Substitutions in a minibinder against a DUF5672 domain-containing protein

The target is a DUF5672 domain-containing protein from Cytophagales.

Target sequence: MRELAAIVIPCFGADRHMTELALIRHAWRELPGFSLVFAGPDGMDENGLKAAFPGCTVYKFDASFFEDRKSYTSLTLKEDFYDIFGWSEFILLFEPSTFIVKNQLHYWCKQGYDYIAGNDGCLSLRNVDRFRSHTKKNRREIHRFLSGNGTITSDHPFWEKKSKGIWPSLRSPTRIVSTYFSRPLAYHLAAPGHQELPFALTGIDIHSEAHSQWLKAREQHKDI

Starting binder: MTEEEEEEFIRRVRNNPEFQEALKKLIIIVALPQSEEVREYAKKQARRKGLNLSDSELIEYIQNLDSEDFLEFLRFILRKMRERSR

This is the structural model for those sequences.
Amino acid sequence: MRELAAIVIPCFGADRHMTELALIRHAWRELPGFSLVFAGPDGMDENGLKAAFPGCTVYKFDASFFEDRKSYTSLTLKEDFYDIFGWSEFILLFEPSTFIVKNQLHYWCKQGYDYIAGNDGCLSLRNVDRFRSHTKKNRREIHRFLSGNGTITSDHPFWEKKSKGIWPSLRSPTRIVSTYFSRPLAYHLAAPGHQELPFALTGIDIHSEAHSQWLKAREQHKDI
Amino acid sequence: MTEEEEEEFIRRVRNNPEFQEALKKLIIIVALPQSEEVREYAKKQARRKGLNLSDSELIEYIQNLDSEDFLEFLRFILRKMRERSR
């Protein structure tokens, strides 16, 4: 039996920031019953991840895919990336600056879309079979996208193009509906009126020296 | 955010208890660890209520704030975020 979805965390660098780990732990607790998967370079320390997240899965890829955003984008545009997830109907690609607000992963998987993403590329829900097929069938177009003159920070522009037009080959919700899947925190704070909470808030600022110092002080006291 | 945008956001949060609970978790995960000012503000607010809290007690304190005390806390947070963005 195929699982409905897996939460997939890309692992950049040697270390995970303590706030990232806290956001991942929060997400896994808020989304019970979904597998947690770490996808990272073939030299990463999986024992630490398995100790912190018992029962998680770790998939390793060539370390070159994790050197920068463009290299990672080339990985998520490969058929082989989706092949490894053939045991799941969907993957939720979850960058760990994301805060899960609601237990809605099952809901979003059942809406009939192939691709749901926020504009910032930090969180996306992807139908594995559809993405496997599109990456296989569109190799030349993917090559042109990766070879273009523009700065590449995510594969969202490529998939957004596939979701638009008269005869879109990839089913995605409208822009308005997508804001209830994922919304940058800064945008949500600025939005007027009484909007319903989104499934997730993205763009959480996790890079602070004061944060590191607080975590060290808390560990020294061991009160909790 | 302008002061008007902050007050509009506070009104939205007041009218949405589920959002208040989510923001409490976000503050605990992100803001509380990052900022001594946030921790000291929580202690100051608690002292007005007769509580003398240690750092280790702040998580439970924030989780259990009633709506109006939480909104007062949230105004402080938003003000600090505005000052950082300059």

All structures and binding effects here come from a prediction model's assessment of the interface, not from measurement.

The first step is L51E, at a binder loop leucine with no lasting target contact. Predicted binding is essentially unchanged, and the starting design stays. The glutamate finds no partner either.

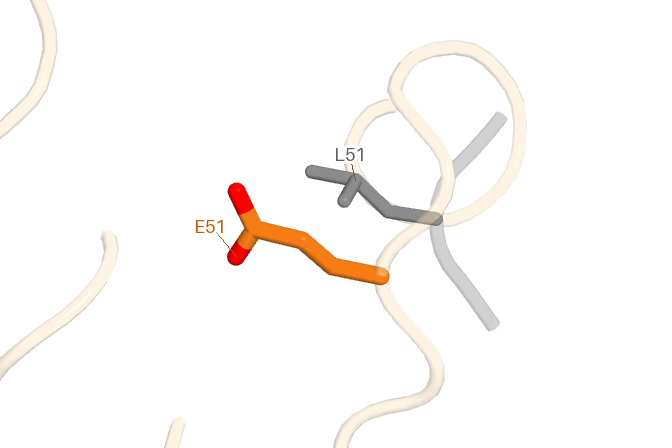
L51E, with no target residue near enough to draw; in close-ups the old side chain is gray, the new one orange and target residues blue. Each close-up shows one of several predicted models, with close polar atoms joined by dashes; the description keeps to bonds found in a majority of the models.

S54K changes another binder loop residue that stands clear of the target. Predicted affinity holds level, so the serine remains. The lysine's extra reach and charge bring no stable interaction.

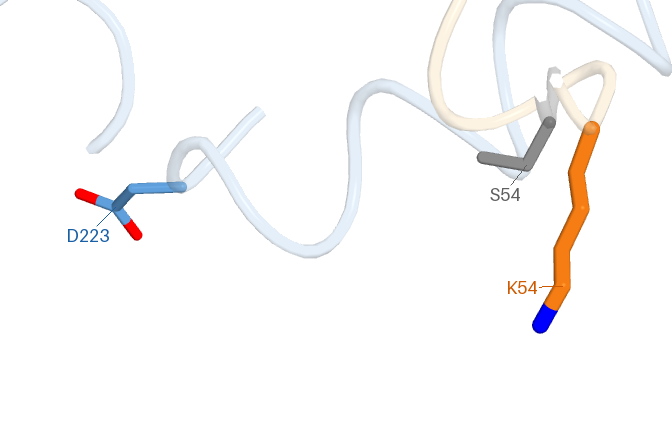
S54K, shown with target Asp223.

A22G removes the methyl group of an alanine in the binder's second helix that grazes target Phe99 and Val101. Predicted binding is far weaker, and the substitution is dropped. The model can no longer place the binder reliably. So light a contact hardly explains this, but glycine's flexibility may destabilize the helix.

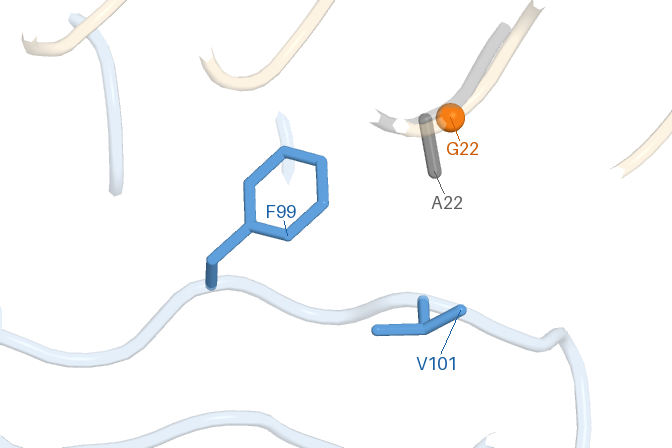
A22G, with target Phe99 and Val101.

One turn along, L26D replaces a binder leucine resting against target Phe99 and Leu185. This is expected to hurt badly, and the leucine stays. No trustworthy binding arrangement emerges, probably because a carboxylate would have to shed its water among nonpolar side chains.

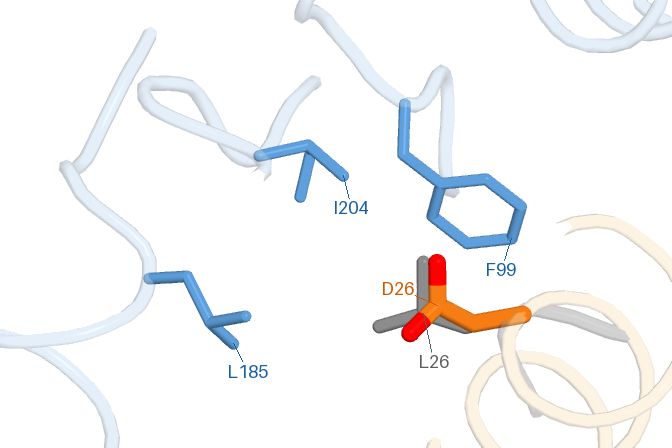
L26D laid onto the earlier pose, with target Phe99, Leu185 and Ile204.

F19W enlarges a second-helix ring that lies against target His188 and Leu197. Predicted affinity is higher, making this the best design so far. The tryptophan keeps both contacts and hydrogen bonds to the backbone of target Gln195, while binder Glu18 gains a salt bridge to target Lys102. The indole probably helps by offering an NH donor, which phenylalanine lacks.

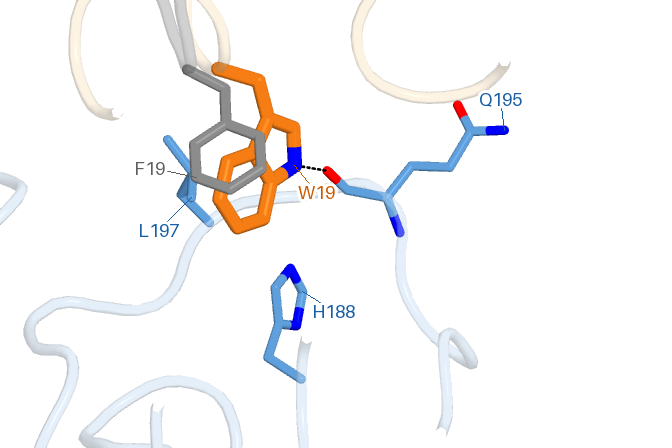
F19W, with target His188, Gln195 and Leu197.

L26M returns to the binder leucine on target Phe99 and Leu185. Predicted binding is about the same, and the substitution is not adopted. Methionine holds both contacts and also reaches target Leu201, suggesting that nonpolar character matters more here than exact shape.

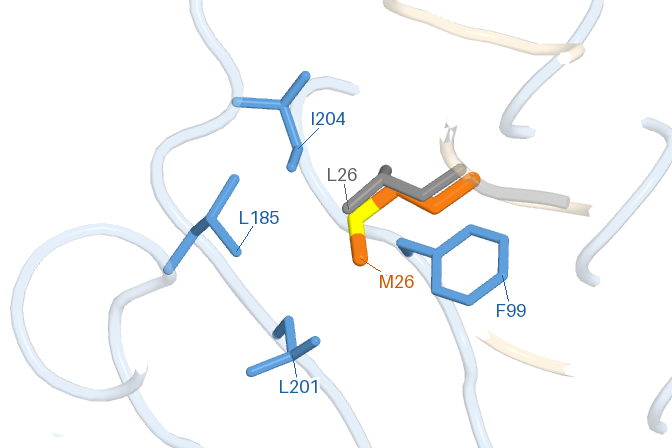
L26M, with target Phe99, Leu185, Leu201 and Ile204.

P33F replaces a binder proline that, in the best design so far, sits against target Leu215. Predicted affinity is lower, so the proline stays. The phenylalanine makes no lasting contact; the site may suit a compact residue, or proline may be shaping the end of the helix.

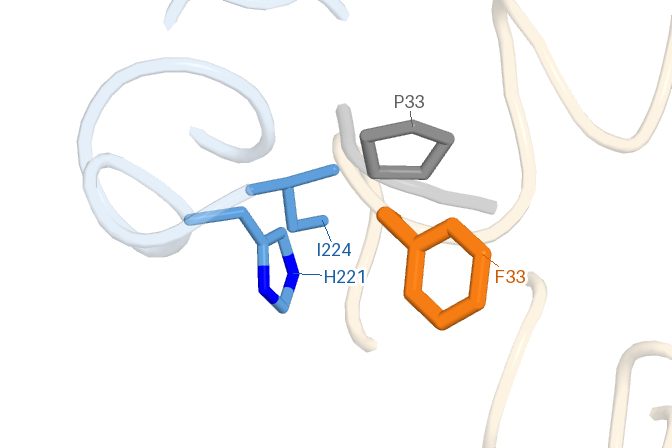
P33F, with the old binder laid onto the new pose, near target His221 and Ile224.

The next step combines E18Q and R39E. Binder Glu18 pairs with target Lys102 and contacts Leu197, while binder Arg39 lies against target Trp214. Together they are expected to hurt, and neither is kept. Gln18 and Glu39 only brush those partners. Losing the salt bridge could be responsible, as could placing a negative charge beside an aromatic face, but the two cannot be separated.

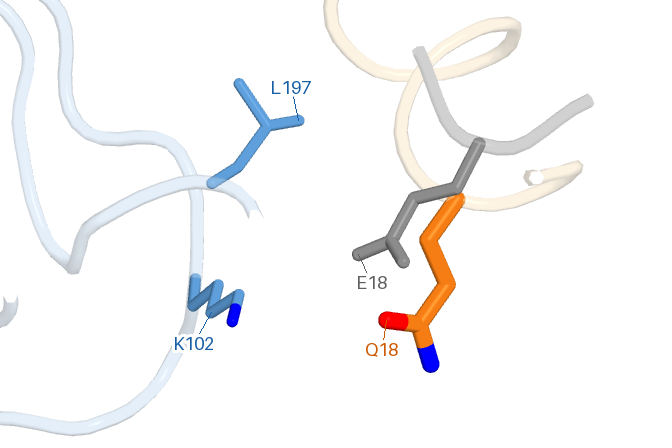
E18Q, with target Lys102 and Leu197.

L32R puts a charge in place of a binder leucine that just reaches target Trp214. Predicted binding weakens, and the leucine is retained. The arginine finds no partner and the binder shifts, its Val30 leaving target Ile204 and its Gln34 losing a hydrogen bond to the backbone of target Asp205. The cost therefore seems indirect.

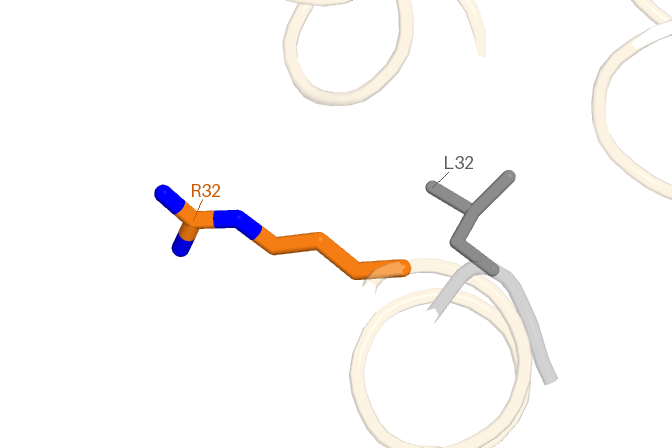
L32R, with the old binder laid onto the new pose and no target residue near enough to draw.

E18G and K25R come together. Binder Glu18 has its contacts with target Lys102 and Leu197, and binder Lys25 forms a salt bridge with target Glu30 while lying on Phe99. Predicted affinity falls, so both are discarded. Gly18 loses its contacts. Arg25 touches target His26 and Phe99 but gives up the salt bridge and approaches the like charge of target Arg29. Either substitution could be the cause, and a new contact from binder Pro33 to target His211 does not compensate.

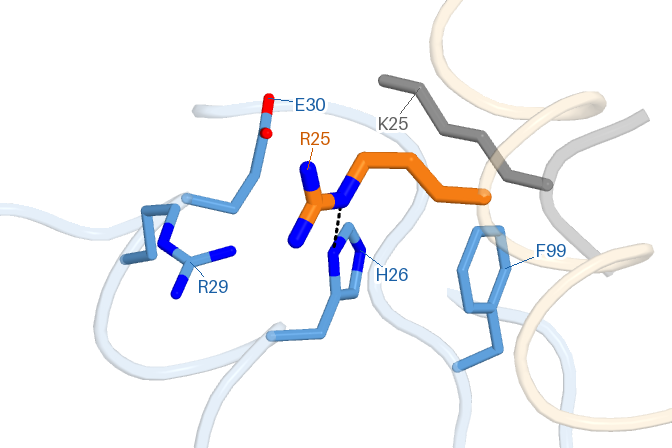
K25R, with target His26, Arg29, Glu30 and Phe99.

E8A trims a glutamate in the binder's first helix that skims target Pro192. This is expected to help, and it becomes the best design so far. The alanine has no consistent contact, but the binder resettles: its Arg12 hydrogen bonds to the backbone of target Ala191 and its Trp19 reaches target Leu201. Meanwhile binder Leu26 leaves target Leu185, and binder Gln34 loses its bond to target Asp205. Alanine may favor the helix or let it sit better, though these exchanges give no clear explanation.

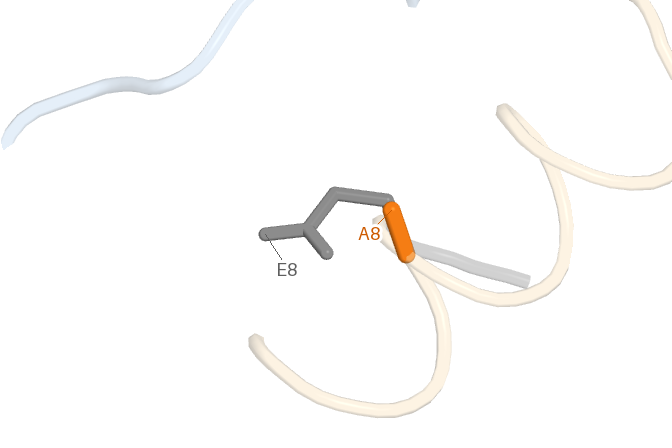
E8A, with the old binder laid onto the new pose and no target residue near enough to draw.

I29V shortens a binder isoleucine nestled among target Ala22, Leu23, His26 and Phe99. Predicted binding is weaker, and isoleucine stays. Valine no longer reaches Phe99, and in the shifted pose binder Leu26 loses target Ile204. The smaller side chain probably underfills the site.

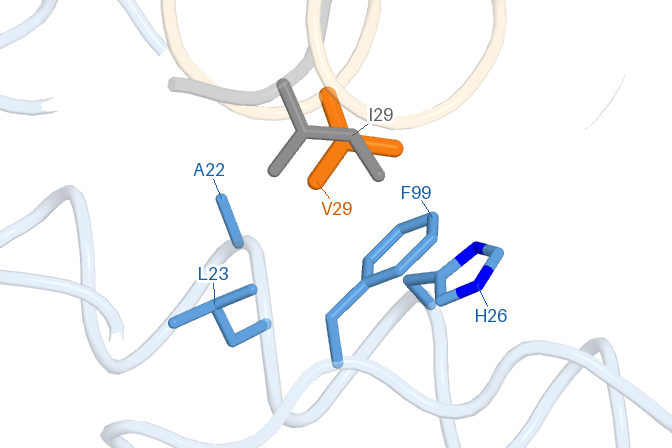
I29V, with target Ala22, Leu23, His26 and Phe99.

A22G is now made in the best design so far, where the binder's alanine lightly touches target Phe99, Val101 and Leu197. Predicted affinity is much lower, and the alanine stays. Glycine retains only a faint contact with Phe99. The binder moves, its Phe9 leaving target His188 and its Arg12 losing hydrogen bonds to the backbone of target His188 and Ala191. Both glycine results suggest that the alanine steadies the helix or its seating.

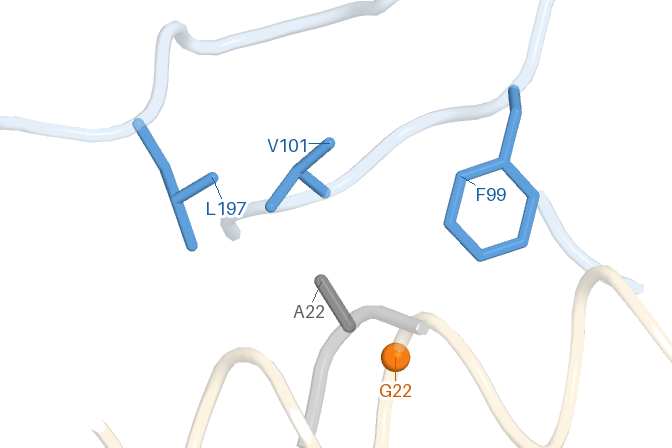
A22G, with target Phe99, Val101 and Leu197.

I29F places a ring where the binder's isoleucine meets target Ala22, Leu23, His26 and Phe99. It is expected to hurt severely and is not kept. Only the His26 contact survives. The displaced binder gains a hydrogen bond from Arg12 to the backbone of target Leu189, but its Lys25 loses target Phe99 and its Val30 loses target Thr19. Taken with valine, this suggests a site closely matched to isoleucine in size.

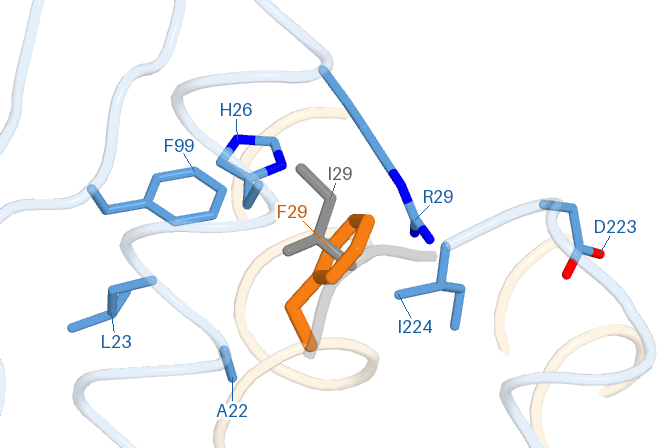
I29F, with target residues including Ala22, Leu23, His26 and Phe99.

R12K exchanges the first-helix arginine that hydrogen bonds to the backbone of target His188 and Ala191. Predicted binding is stronger, giving a new best design so far. Lysine makes the same bonds in a shifted pose. Its smaller head group may fit better against the backbone carbonyls, but the contacts alone do not explain the gain.

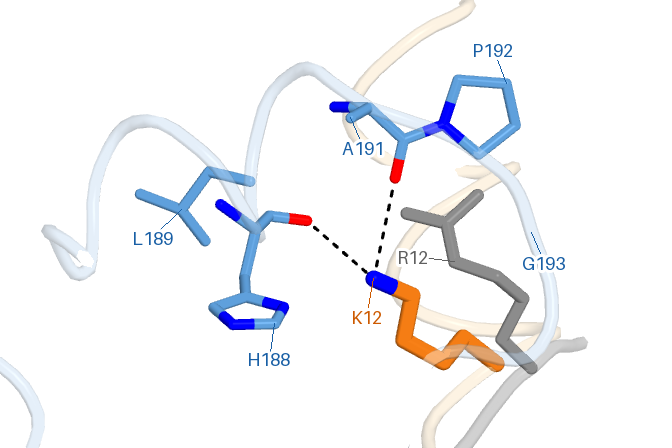
R12K, with target His188, Leu189, Ala191, Pro192 and Gly193.

E5Q and L23F are made together. Binder Glu5 grazes target Leu189 and Ala190, and binder Leu23 has no regular contact. Predicted affinity rises, and both enter the best design so far. Gln5 rests on target Ala190 and hydrogen bonds to its backbone, while Phe23 meets target His188 and Leu201. Binder Leu26 and Leu78 pick up target Leu185 and Leu189, respectively, although binder Phe9, Trp19 and Ala22 give up some contact. An amide donor and a space-filling ring are both plausible benefits, and neither can be credited alone.

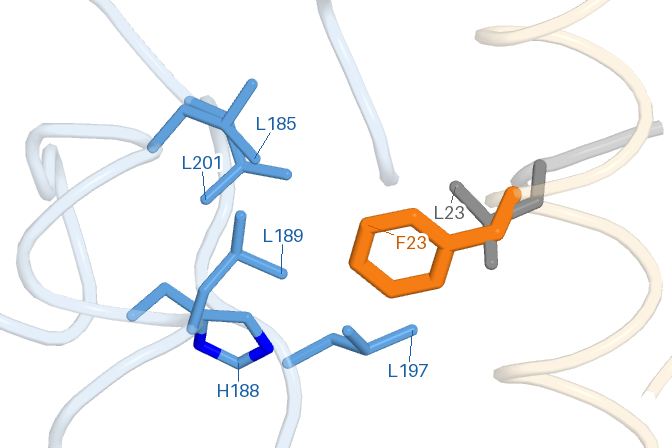
L23F, with target Leu185, His188, Leu189, Leu197 and Leu201.

S56V alters a serine in the binder's fourth helix that makes no sustained target contact. Predicted binding hardly moves, so the serine stays. Valine touches target Ala217, binder Ile28 reaches target Ile224, and binder Leu32 and Ile59 meet target Trp214. Extra contact at this edge apparently adds little.

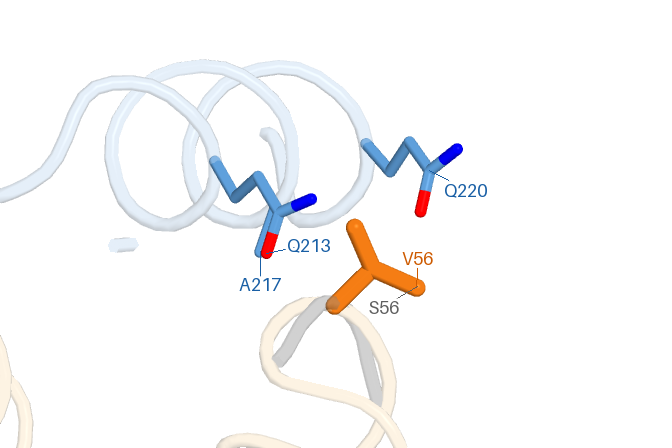
S56V, with the old binder laid onto the new pose, near target Gln213, Ala217 and Gln220.

L26R replaces the binder leucine lying on target Phe99 and Leu185. Predicted affinity drops sharply, and the leucine remains. The model finds no dependable pose. With methionine tolerated and aspartate also disruptive, this patch seems to reject charge of either sign.

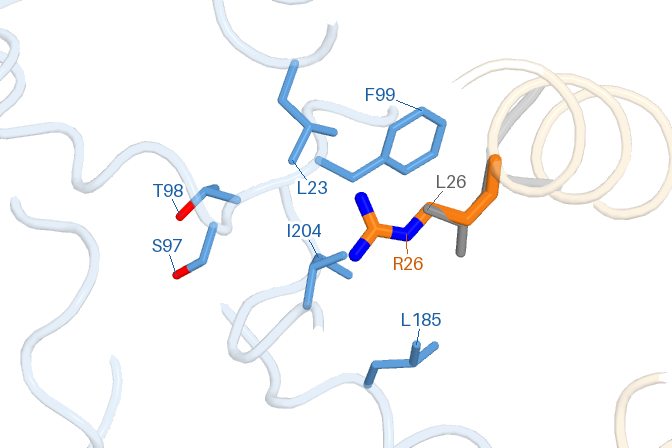
L26R laid onto the earlier pose, with target residues including Phe99, Leu185 and Ile204.

The best design overall carries E5Q, E8A, R12K, F19W and L23F. Its predicted binding is far stronger than the starting design's, and its interface is modelled with confidence.

Final binder: MTEEQEEAFIRKVRNNPEWQEAFKKLIIIVALPQSEEVREYAKKQARRKGLNLSDSELIEYIQNLDSEDFLEFLRFILRKMRERSR

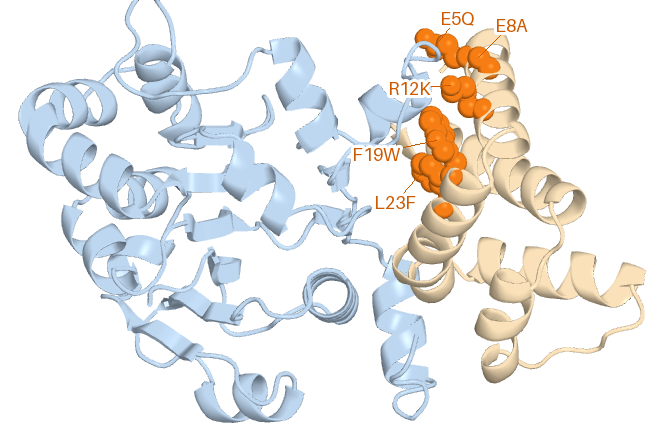
The final complex, with the target pale blue, the binder pale orange and side chains that differ from the start as orange spheres.

Against this target, the predictions favor a nonpolar face on the binder's second helix. That means leucine or methionine at 26 for target Phe99 and Leu185, isoleucine at 29 for target Ala22, Leu23, His26 and Phe99, and alanine at 22. Tryptophan is favored at binder position 19, against target His188 and Leu197. Binder Phe23 adjoins it on target His188 and Leu201, though it was tested only alongside Gln5.

On the binder's first helix, they favor alanine at 8 and hydrogen bond donors facing the target backbone. In the final model, binder Ala8 rests on target Pro192, while binder Gln5 and Lys12 bond to target Ala190 and His194, respectively. At the other end, binder Pro33 and Arg39 lie on target Trp214, and binder Gln34 bonds to the target loop around Asp205.

The predictions disfavor charge at binder position 26, glycine at 22, valine or phenylalanine at 29, arginine at 32 and phenylalanine at 33. Binder Glu18, Lys25 and Arg39 look worth preserving, although that evidence comes only from paired substitutions. The changes tried at binder positions 51, 54 and 56 make little predicted difference.